# Exploring a minibinder against a viral MORN repeat-containing protein

The target, a MORN repeat-containing protein from unclassified viruses: MTTKTIEIDWAPRRPKCRYTEVDGMRTGDFTEWWDNRQVKTKCTYRDGQLDGAYTEWWPDGCKRAEYVYSNGVRDGPATIYHRSGLPESTRVYVAGKLHGEYHEWWQNGNKRVECTYADDLRDGPYKSWHASGGVFVETNYRAGFDHGVRVMRNVDGMLLWHSRYIDGKKVEELIKTTSGTR

The starting minibinder, 68 residues long: RKLKFPGGDDPFSDIEVDGFDEESIESLRKLIEAYRKAPRAKRAILRDKIDELYFAGGQYALLLAQLQ

This is the structural model for those sequences.
């Protein structure tokens, strides 16, 4: 069993990345830095594959993203951050594919999107909001296609669009405040 | 002002962009191009992004006034 620690540098005393190999395969902690000595990436390997927590940061030290890996693929919750440090989005991966609840937020912390994924496709209810907090879109998806009633409102709550879809095809148009372009 | 986005009979072939800044117009162009290249099951996501940019970016009031 051969264990060695590898370091690659931007310049003398400025590391770019550091990791350990066991028998030629990455194992344990991996760290990568920006050229300003701030951490860029921190993750864990097992038998040459990503396995466990994975974190990214911007050059100013703000967290950018968090993932969980299992056997080299994303598997578990993930969070993407606004530059403010508040969450921008959360999602769930199962065996490398989006599956489960999906949420987005505006920079002010208000809800932006709520929906559900199945096998990398939107599937189920979808809701989005204006940054001011009012509802923007309410709709439904089935295997990535529009399915059911779709409603869109402006910032004042006025109904802009009201249609119904079956398997991606608009089958009824109830209200439309714009011309036939939508 | 109208911009033309040829490529089909979708609702984005000929849209009104009066009042949009150039950065928003370029973003809109890129989203529409991506929409047309996407597999059918992935197009609704891009349509939602286009709708957000178009209607939530402050440009909607100008368009609505033109259609009334």
């Amino acid at each position: 069993m051969t264990t060695k620690t590898i370091e690659i540098d931007w310049a003398p005393r400025r590391p770019k990345c550091r990791y350990t190999e066991v028998d030629g395969m990455r194992t344990g902690d991996f760290t990568e830095w920006w050229d300003n000595r701030q951490v860029k990436t921190k993750c864990t390997y097992r038998d040459g594959q990503l396995d466990g927590a994975y974190t990214e940061w911007w050059p100013d030290g703000c967290k950018r993203a968090e993932y969980v890996y299992s056997n080299g693929v994303r598997d578990g919750p993930a969070t993407i951050y606004h530059r403010s440090g508040l969450p921008e989005s959360t999602r769930v991966y199962v065996a490398g594919k989006l599956h489960g609840e999906y949420h987005e937020w505006w920079q002010n912390g208000n809800k932006r999107v709520e929906c559900t994924y199945a096998d990398d496709l939107r599937d189920g209810p979808y809701k989005s909001w204006h940054a001011s907090g009012g509802v923007f879109v309410e709709t439904n998806y089935r295997a990535g296609f529009d399915h059911g009633v779709r409603v869109m409102r402006n910032v004042d709550g006025m109904l802009l669009w009201h249609s119904r879809y079956i398997d991606g095809k608009k089958v009824e148009e109830l209200i439309k405040t714009t011309s036939g372009t939508r | 002002r109208k911009l033309k986005f040829p490529g089909g009979d979708d609702p984005f072939s000929d849209i009104e962009v009066d009042g949009f800044d150039e950065e928003s117009i370029e973003s809109l162009r890129k989203l529409i191009e991506a929409y047309r290249k996407a597999p059918r099951a992935k197009r609704a996501i891009l349509r939602d992004k286009i709708d957000e940019l178009y209607f939530a970016g402050g440009q909607y009031a100008l368009l609505l006034a033109q259609l009334q």

The starting binder lays its second helix across the target's strands and loops, meeting aromatic F136, Y141 and F145 and positively charged R112, R122 and R150. All structures and binding effects here are computed rather than measured.

Substitutions are always in the binder. Each mutant is made from, and compared with, the reference: the best design so far.

## D to W at position 51, Y to W at position 54

Binder D51 pairs with target R150 and R182 and touches F136 and M152. Binder Y54 has no steady contact. Are two tryptophans an upgrade for binding?

Prediction: No, a downgrade. The mutant cannot be placed reliably. Lost charge or added bulk could be responsible.

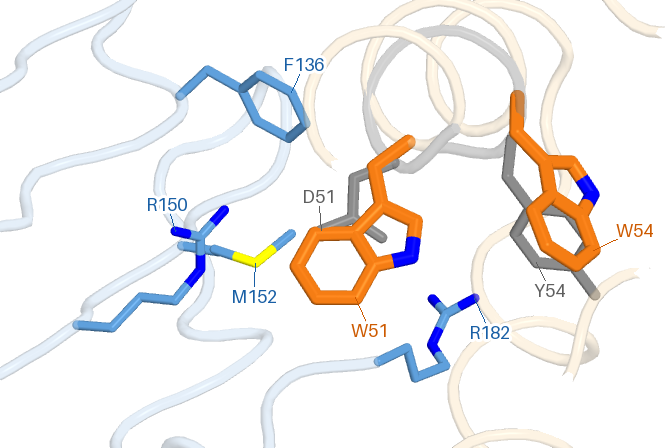
Tryptophans at positions 51 and 54 near target F136, R150, M152 and R182, with old side chains gray, new ones orange and target residues blue. In every panel, a dashed line is a polar contact in that particular model; some don't hold up in repeat predictions, and the text doesn't count them.

## R to P at position 40, K to I at position 42, D to A at position 48

Binder R40 touches target F145, binder K42 touches target L121, and binder D48 bonds with target R122, R150 and Y141. Would these substitutions raise or lower binding?

Prediction: Lower it, most likely. The pose is uncertain. Alanine cannot form salt bridges and proline may disturb the helix, but neither is tested alone.

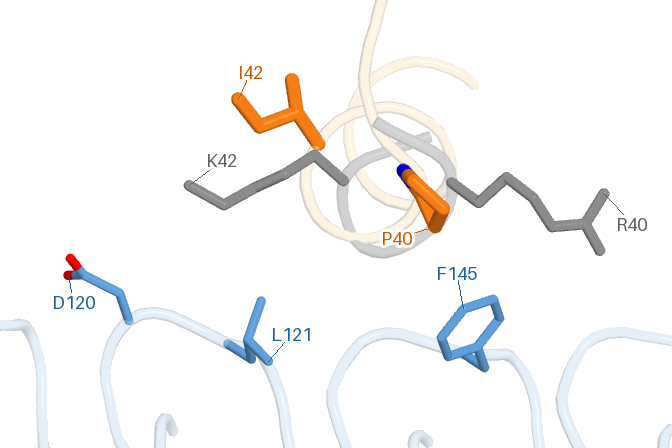
Proline 40 and isoleucine 42, overlaid on the reference pose, near target L121 and F145.

## D to E at position 48, L to F at position 64

Binder D48 pairs with target R122 and R150, while binder L64 lacks a steady partner. How would you describe the impact on binding?

Prediction: Negligible, most likely, so the reference stays. Glutamate keeps target R150 and Y141 and reaches Y126, but loses R122 and approaches negative D146. Gains and losses may cancel.

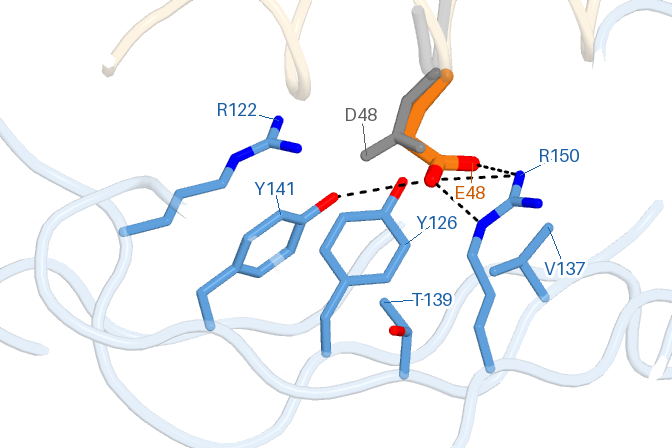
D to E at position 48, near target R122, Y126, Y141 and R150.

## F to Y at position 12, E to D at position 52

Binder F12, in a loop, touches target R182. Binder E52 pairs with target R112 and rests against W106 and F136. Does binding get worse or better?

Prediction: Far worse, most likely, with no dependable pose. The shorter acid may struggle to reach target R112, though the tyrosine could also contribute.

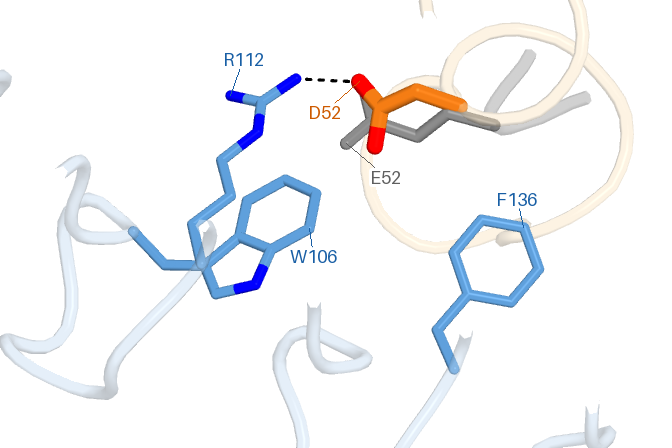
E to D at position 52, near target W106, R112 and F136.

## D to E at position 51, Y to Q at position 54

Binder D51 bridges target R150 and R182, while binder Y54 is unengaged. Is this mutant an upgrade?

Prediction: No, a sideways move, and it is set aside. Glutamate retains target R150 and M152, though the pose shifts and the binder's loop releases target T181 and R182. Keeping the charge may explain the tolerance.

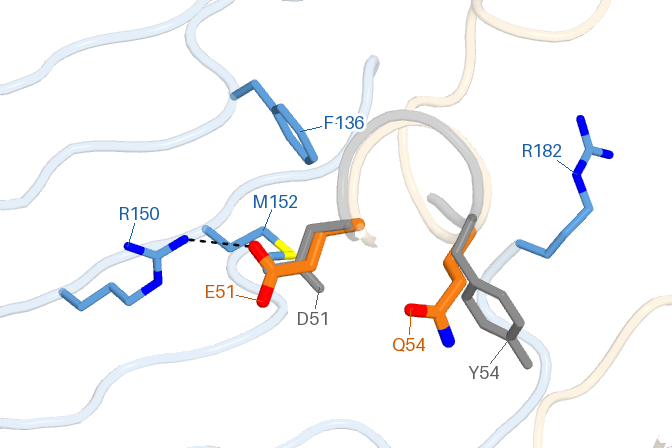
Glutamate 51 and glutamine 54, near target F136, R150 and M152.

## D to N at position 48, E to D at position 52, L to F at position 64

Binder D48 and E52 engage target R122, R150 and R112 between them; binder L64 has no partner. Would these substitutions raise or lower binding?

Prediction: Lower it sharply, most likely. No clear pose emerges. Phenylalanine 64 is tolerated in an earlier mutant, so suspicion falls on neutralizing one acid and shortening the other.

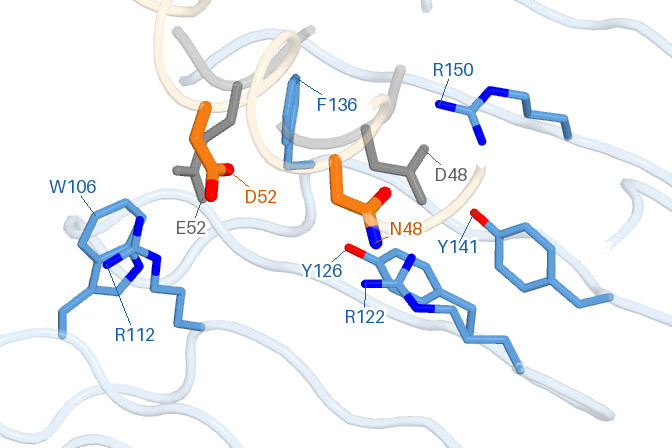
Asparagine 48 and aspartate 52, overlaid on the reference pose, near target R112, R122 and R150.

## D to F at position 48, D to H at position 51

Both binder aspartates form salt bridges with target R150. What impact would rings here have on binding?

Prediction: Strongly negative, most likely. The placement is unreliable, plausibly because bulky rings cannot balance the target's positive charge as acids do.

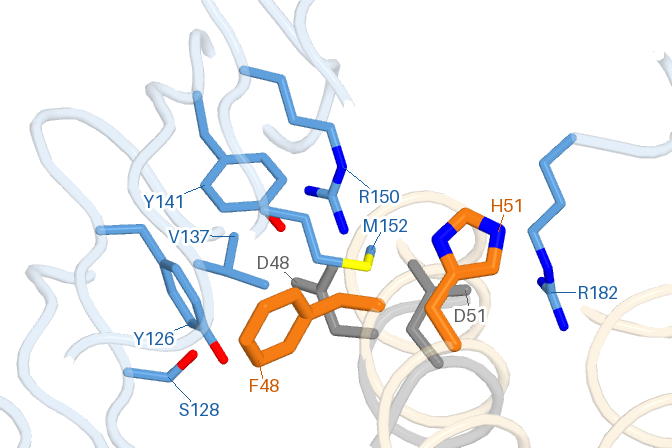
Phenylalanine 48 and histidine 51, overlaid on the reference pose, near target Y141, R150 and M152.

## P to D at position 11, E to D at position 16, D to S at position 21

Of these binder loop residues, only P11 has a steady contact, with target T181. Does binding get worse or better?

Prediction: Better, most likely, and this becomes the reference. In a shifted pose, binder D11 pairs with target K170, lies against W161 and Y165, and hydrogen-bonds to Y165 and K176. Binder D16 bonds backbone to backbone with target T178, while binder S21 stays free. Anchoring the loop probably helps, though no substitution is isolated.

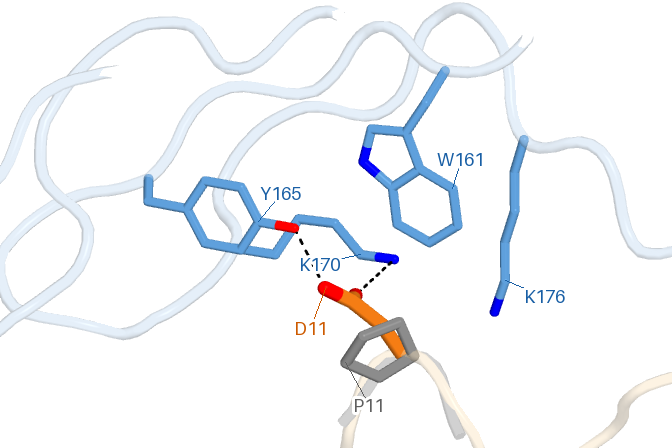
P to D at position 11, with the old binder overlaid on the new pose, near target W161, Y165, K170 and K176.

## D to W at position 48, Y to N at position 54, L to Y at position 63

Binder D48 now engages target R122 and Y126, and binder Y54 lies along the target's T178 to T181 stretch. Binder L63 has no partner. Is this mutant an upgrade?

Prediction: No, a large downgrade, without a trustworthy pose. Losing the acid and the tyrosine's packing may both matter.

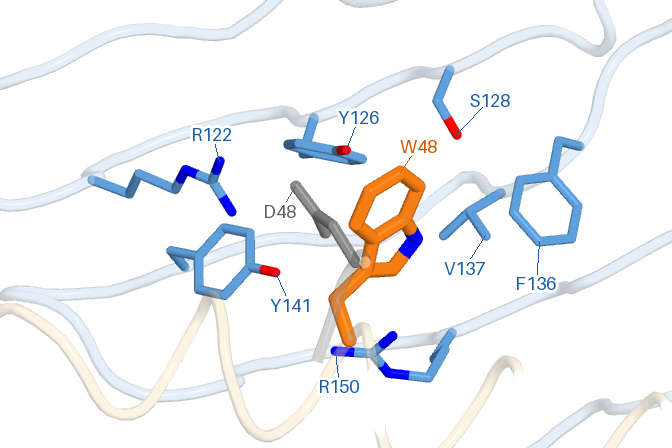
D to W at position 48, near target R122, Y126 and R150.

## D to W at position 11, I to Y at position 45, R to L at position 47

Binder D11 bonds with target K170 and Y165, binder I45 grazes target Y117 and R122, and binder R47 lies against target R150. Would these substitutions raise or lower binding?

Prediction: Lower it, most likely. Tryptophan touches target W161 and T178 but forfeits the polar bonds. Tyrosine only brushes target R122, and leucine keeps the R150 contact. Relieving the repulsion between arginines apparently cannot offset the losses.

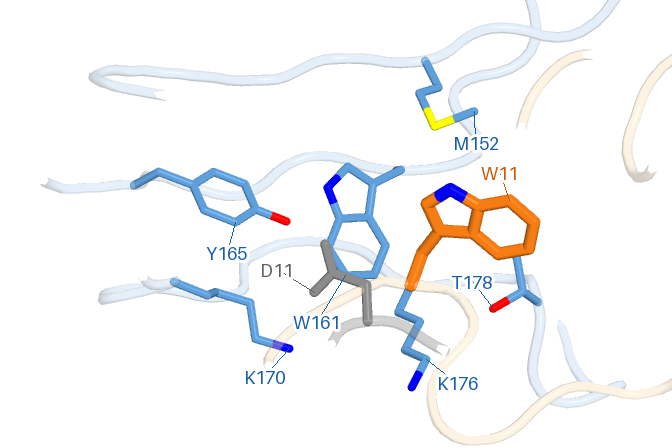
D to W at position 11, near target W161, K170 and T178.

## F to A at position 55, L to E at position 62

Binder F55 nestles among target F136, M152, L160 and W161; binder L62 makes no lasting contact. How would you describe the impact on binding?

Prediction: Positive, most likely, making this the reference. Alanine keeps only target F136, and glutamate finds no partner. However, the pose shifts: binder D14, F20 and D51 gain contacts with target K176, T178 and V137, respectively. The smaller side chain may let the binder settle better.

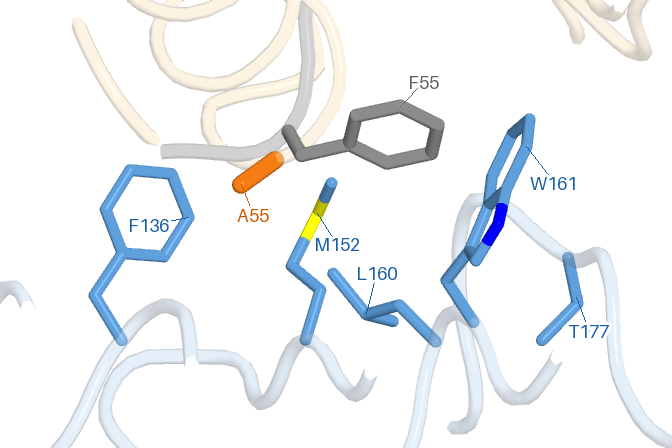
F to A at position 55, near target F136, M152, L160 and W161.

## D to R at position 48, D to V at position 51

Binder D48 pairs with target R122, and binder D51 with target R150. Does binding get worse or better?

Prediction: Much worse, most likely. The pose is unresolved, but removing both acids and adding positive charge near target arginines probably turns attraction into repulsion.

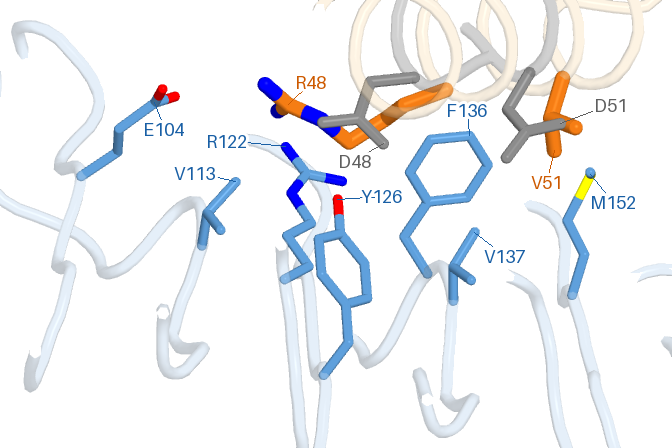
Arginine 48 and valine 51, overlaid on the reference pose, near target R122, Y126 and F136.

## D to F at position 11, Y to F at position 60

Binder D11 contacts target W161, Y165, K170 and K176, while binder Y60 is unengaged. Are two phenylalanines an upgrade?

Prediction: No, a sideways move, so the reference stands. Neither ring finds a steady partner. The pose shifts, and binder A61, A65 and L67 pick up target T178 or K176, perhaps compensating for the released loop.

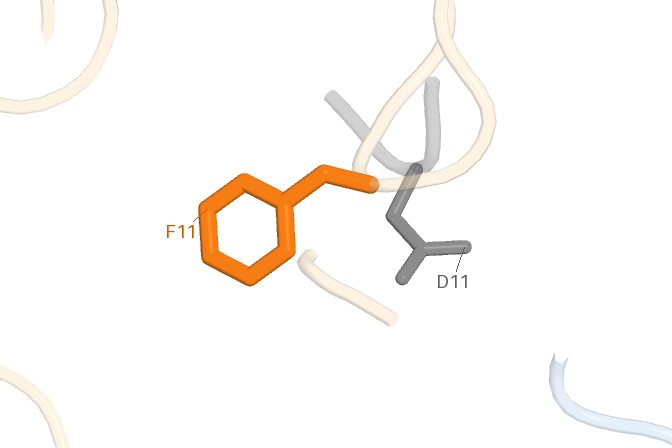
D to F at position 11, with the old binder overlaid on the new pose and no target residue close enough to draw.

## R to Y at position 40, R to Y at position 47

Binder R40 rests on target L121, G144 and F145 and hydrogen-bonds to the A143 backbone. Binder R47 pairs with target D146, beside positive R150. Would tyrosines raise or lower binding?

Prediction: Lower it greatly, most likely. No convincing pose appears. Rigid rings may lack the reach and charge these contacts need.

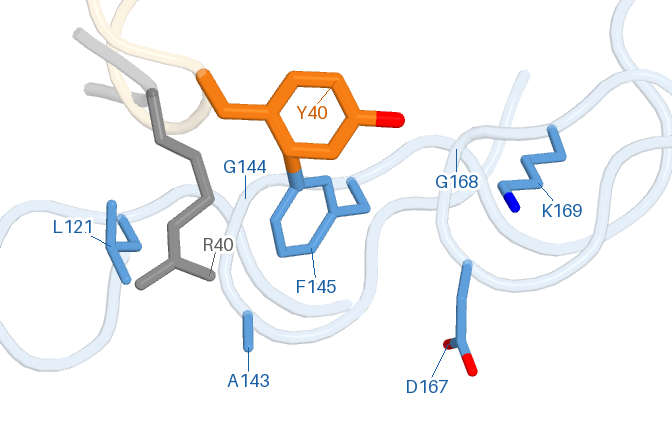
R to Y at position 40, near target L121, A143, G144 and F145.

## D to Q at position 11, R to Y at position 47

Binder D11 and R47 form salt bridges with target K170 and D146, respectively. What is the impact of these substitutions on binding?

Prediction: Strongly negative, most likely. Glutamine touches only target Y165, while tyrosine hydrogen-bonds to target D146 and R150 in a shifted pose. Since phenylalanine is tolerated at position 11, losing that acid seems an incomplete explanation; tyrosine 47 may contribute.

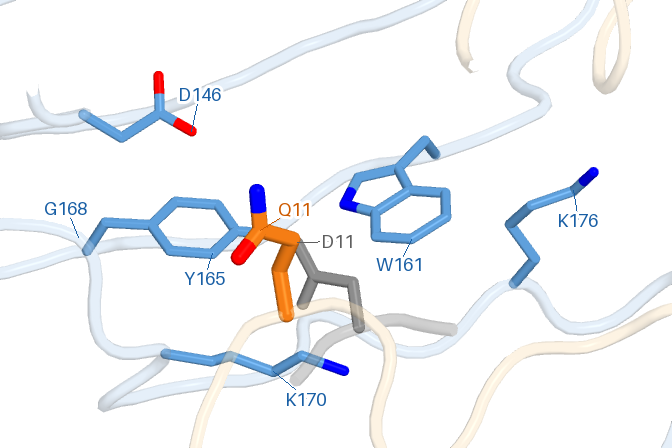
D to Q at position 11, near target W161, Y165 and K170.

## D to W at position 18, A to F at position 55

Binder D18, in the loop, skims target R182, and binder A55 touches target F136. Does binding get worse or better?

Prediction: Worse, most likely. Phenylalanine regains target M152, L160 and W161, but the pose shifts and binder D14 and F20 lose contacts. This again suggests that a small residue suits position 55, although the tryptophan clouds the comparison.

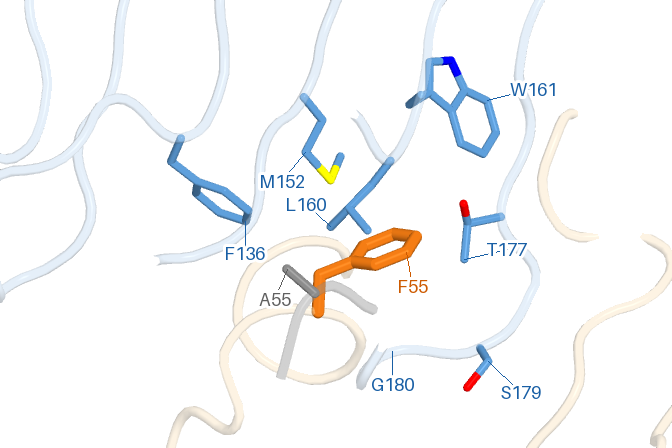
A to F at position 55, near target F136, M152, L160 and W161.

## D to N at position 16, G to I at position 58

Binder D16 makes a backbone hydrogen bond with target T178; binder G58, in the second helix, has no steady contact. Is this mutant an upgrade?

Prediction: Yes, an upgrade, and it becomes the reference. Both new residues press against target T178, although binder F20 releases it and backbone bonds to target K176 disappear. Isoleucine may add packing and steady the helix relative to glycine, but asparagine could share the credit.

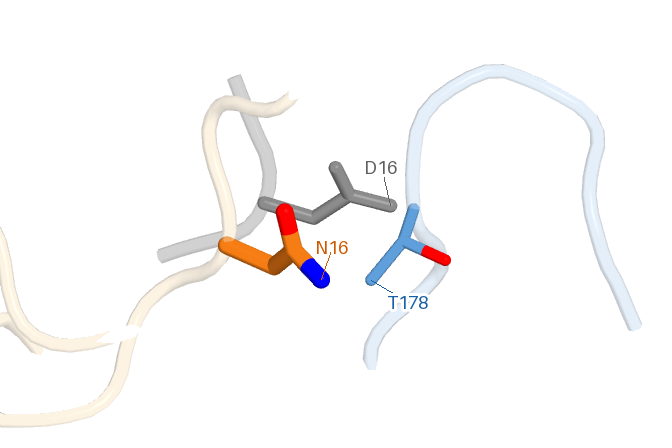
D to N at position 16, beside target T178.

## What this target wants from a binder

The best design overall, predicted to bind far better than the start: RKLKFPGGDDDFSDINVDGFSEESIESLRKLIEAYRKAPRAKRAILRDKIDELYAAGIQYAELLAQLQ

It carries forward D11, N16, S21, A55, I58 and E62.

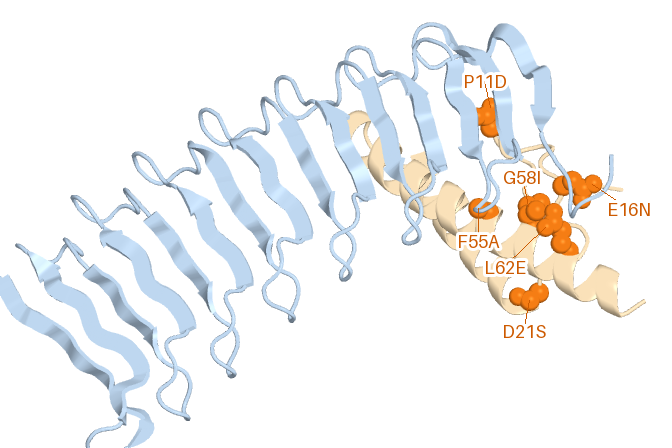
The final complex, with the target pale blue, the binder pale orange and side chains that differ from the start as orange spheres.

The predictions favor an acidic helix face, with binder D48, D51 and E52 meeting target R122, R150 and R112, respectively. Glutamate appears tolerable at 48 and 51. Every mutant that removes either acid, or shortens E52, ranks lower, though always alongside other substitutions.

They also favor keeping binder R40 against the target loop around F145, retaining binder R47, and avoiding tyrosine at both. Binder D11 suits the target's Y165 and K170 patch, although another pose can do without it. Binder N16 and I58 together suit target T178, and binder Y54 packs against target M152. At position 55, the predictions lean toward a small side chain over a bulky ring, even though the ring touches more of the target.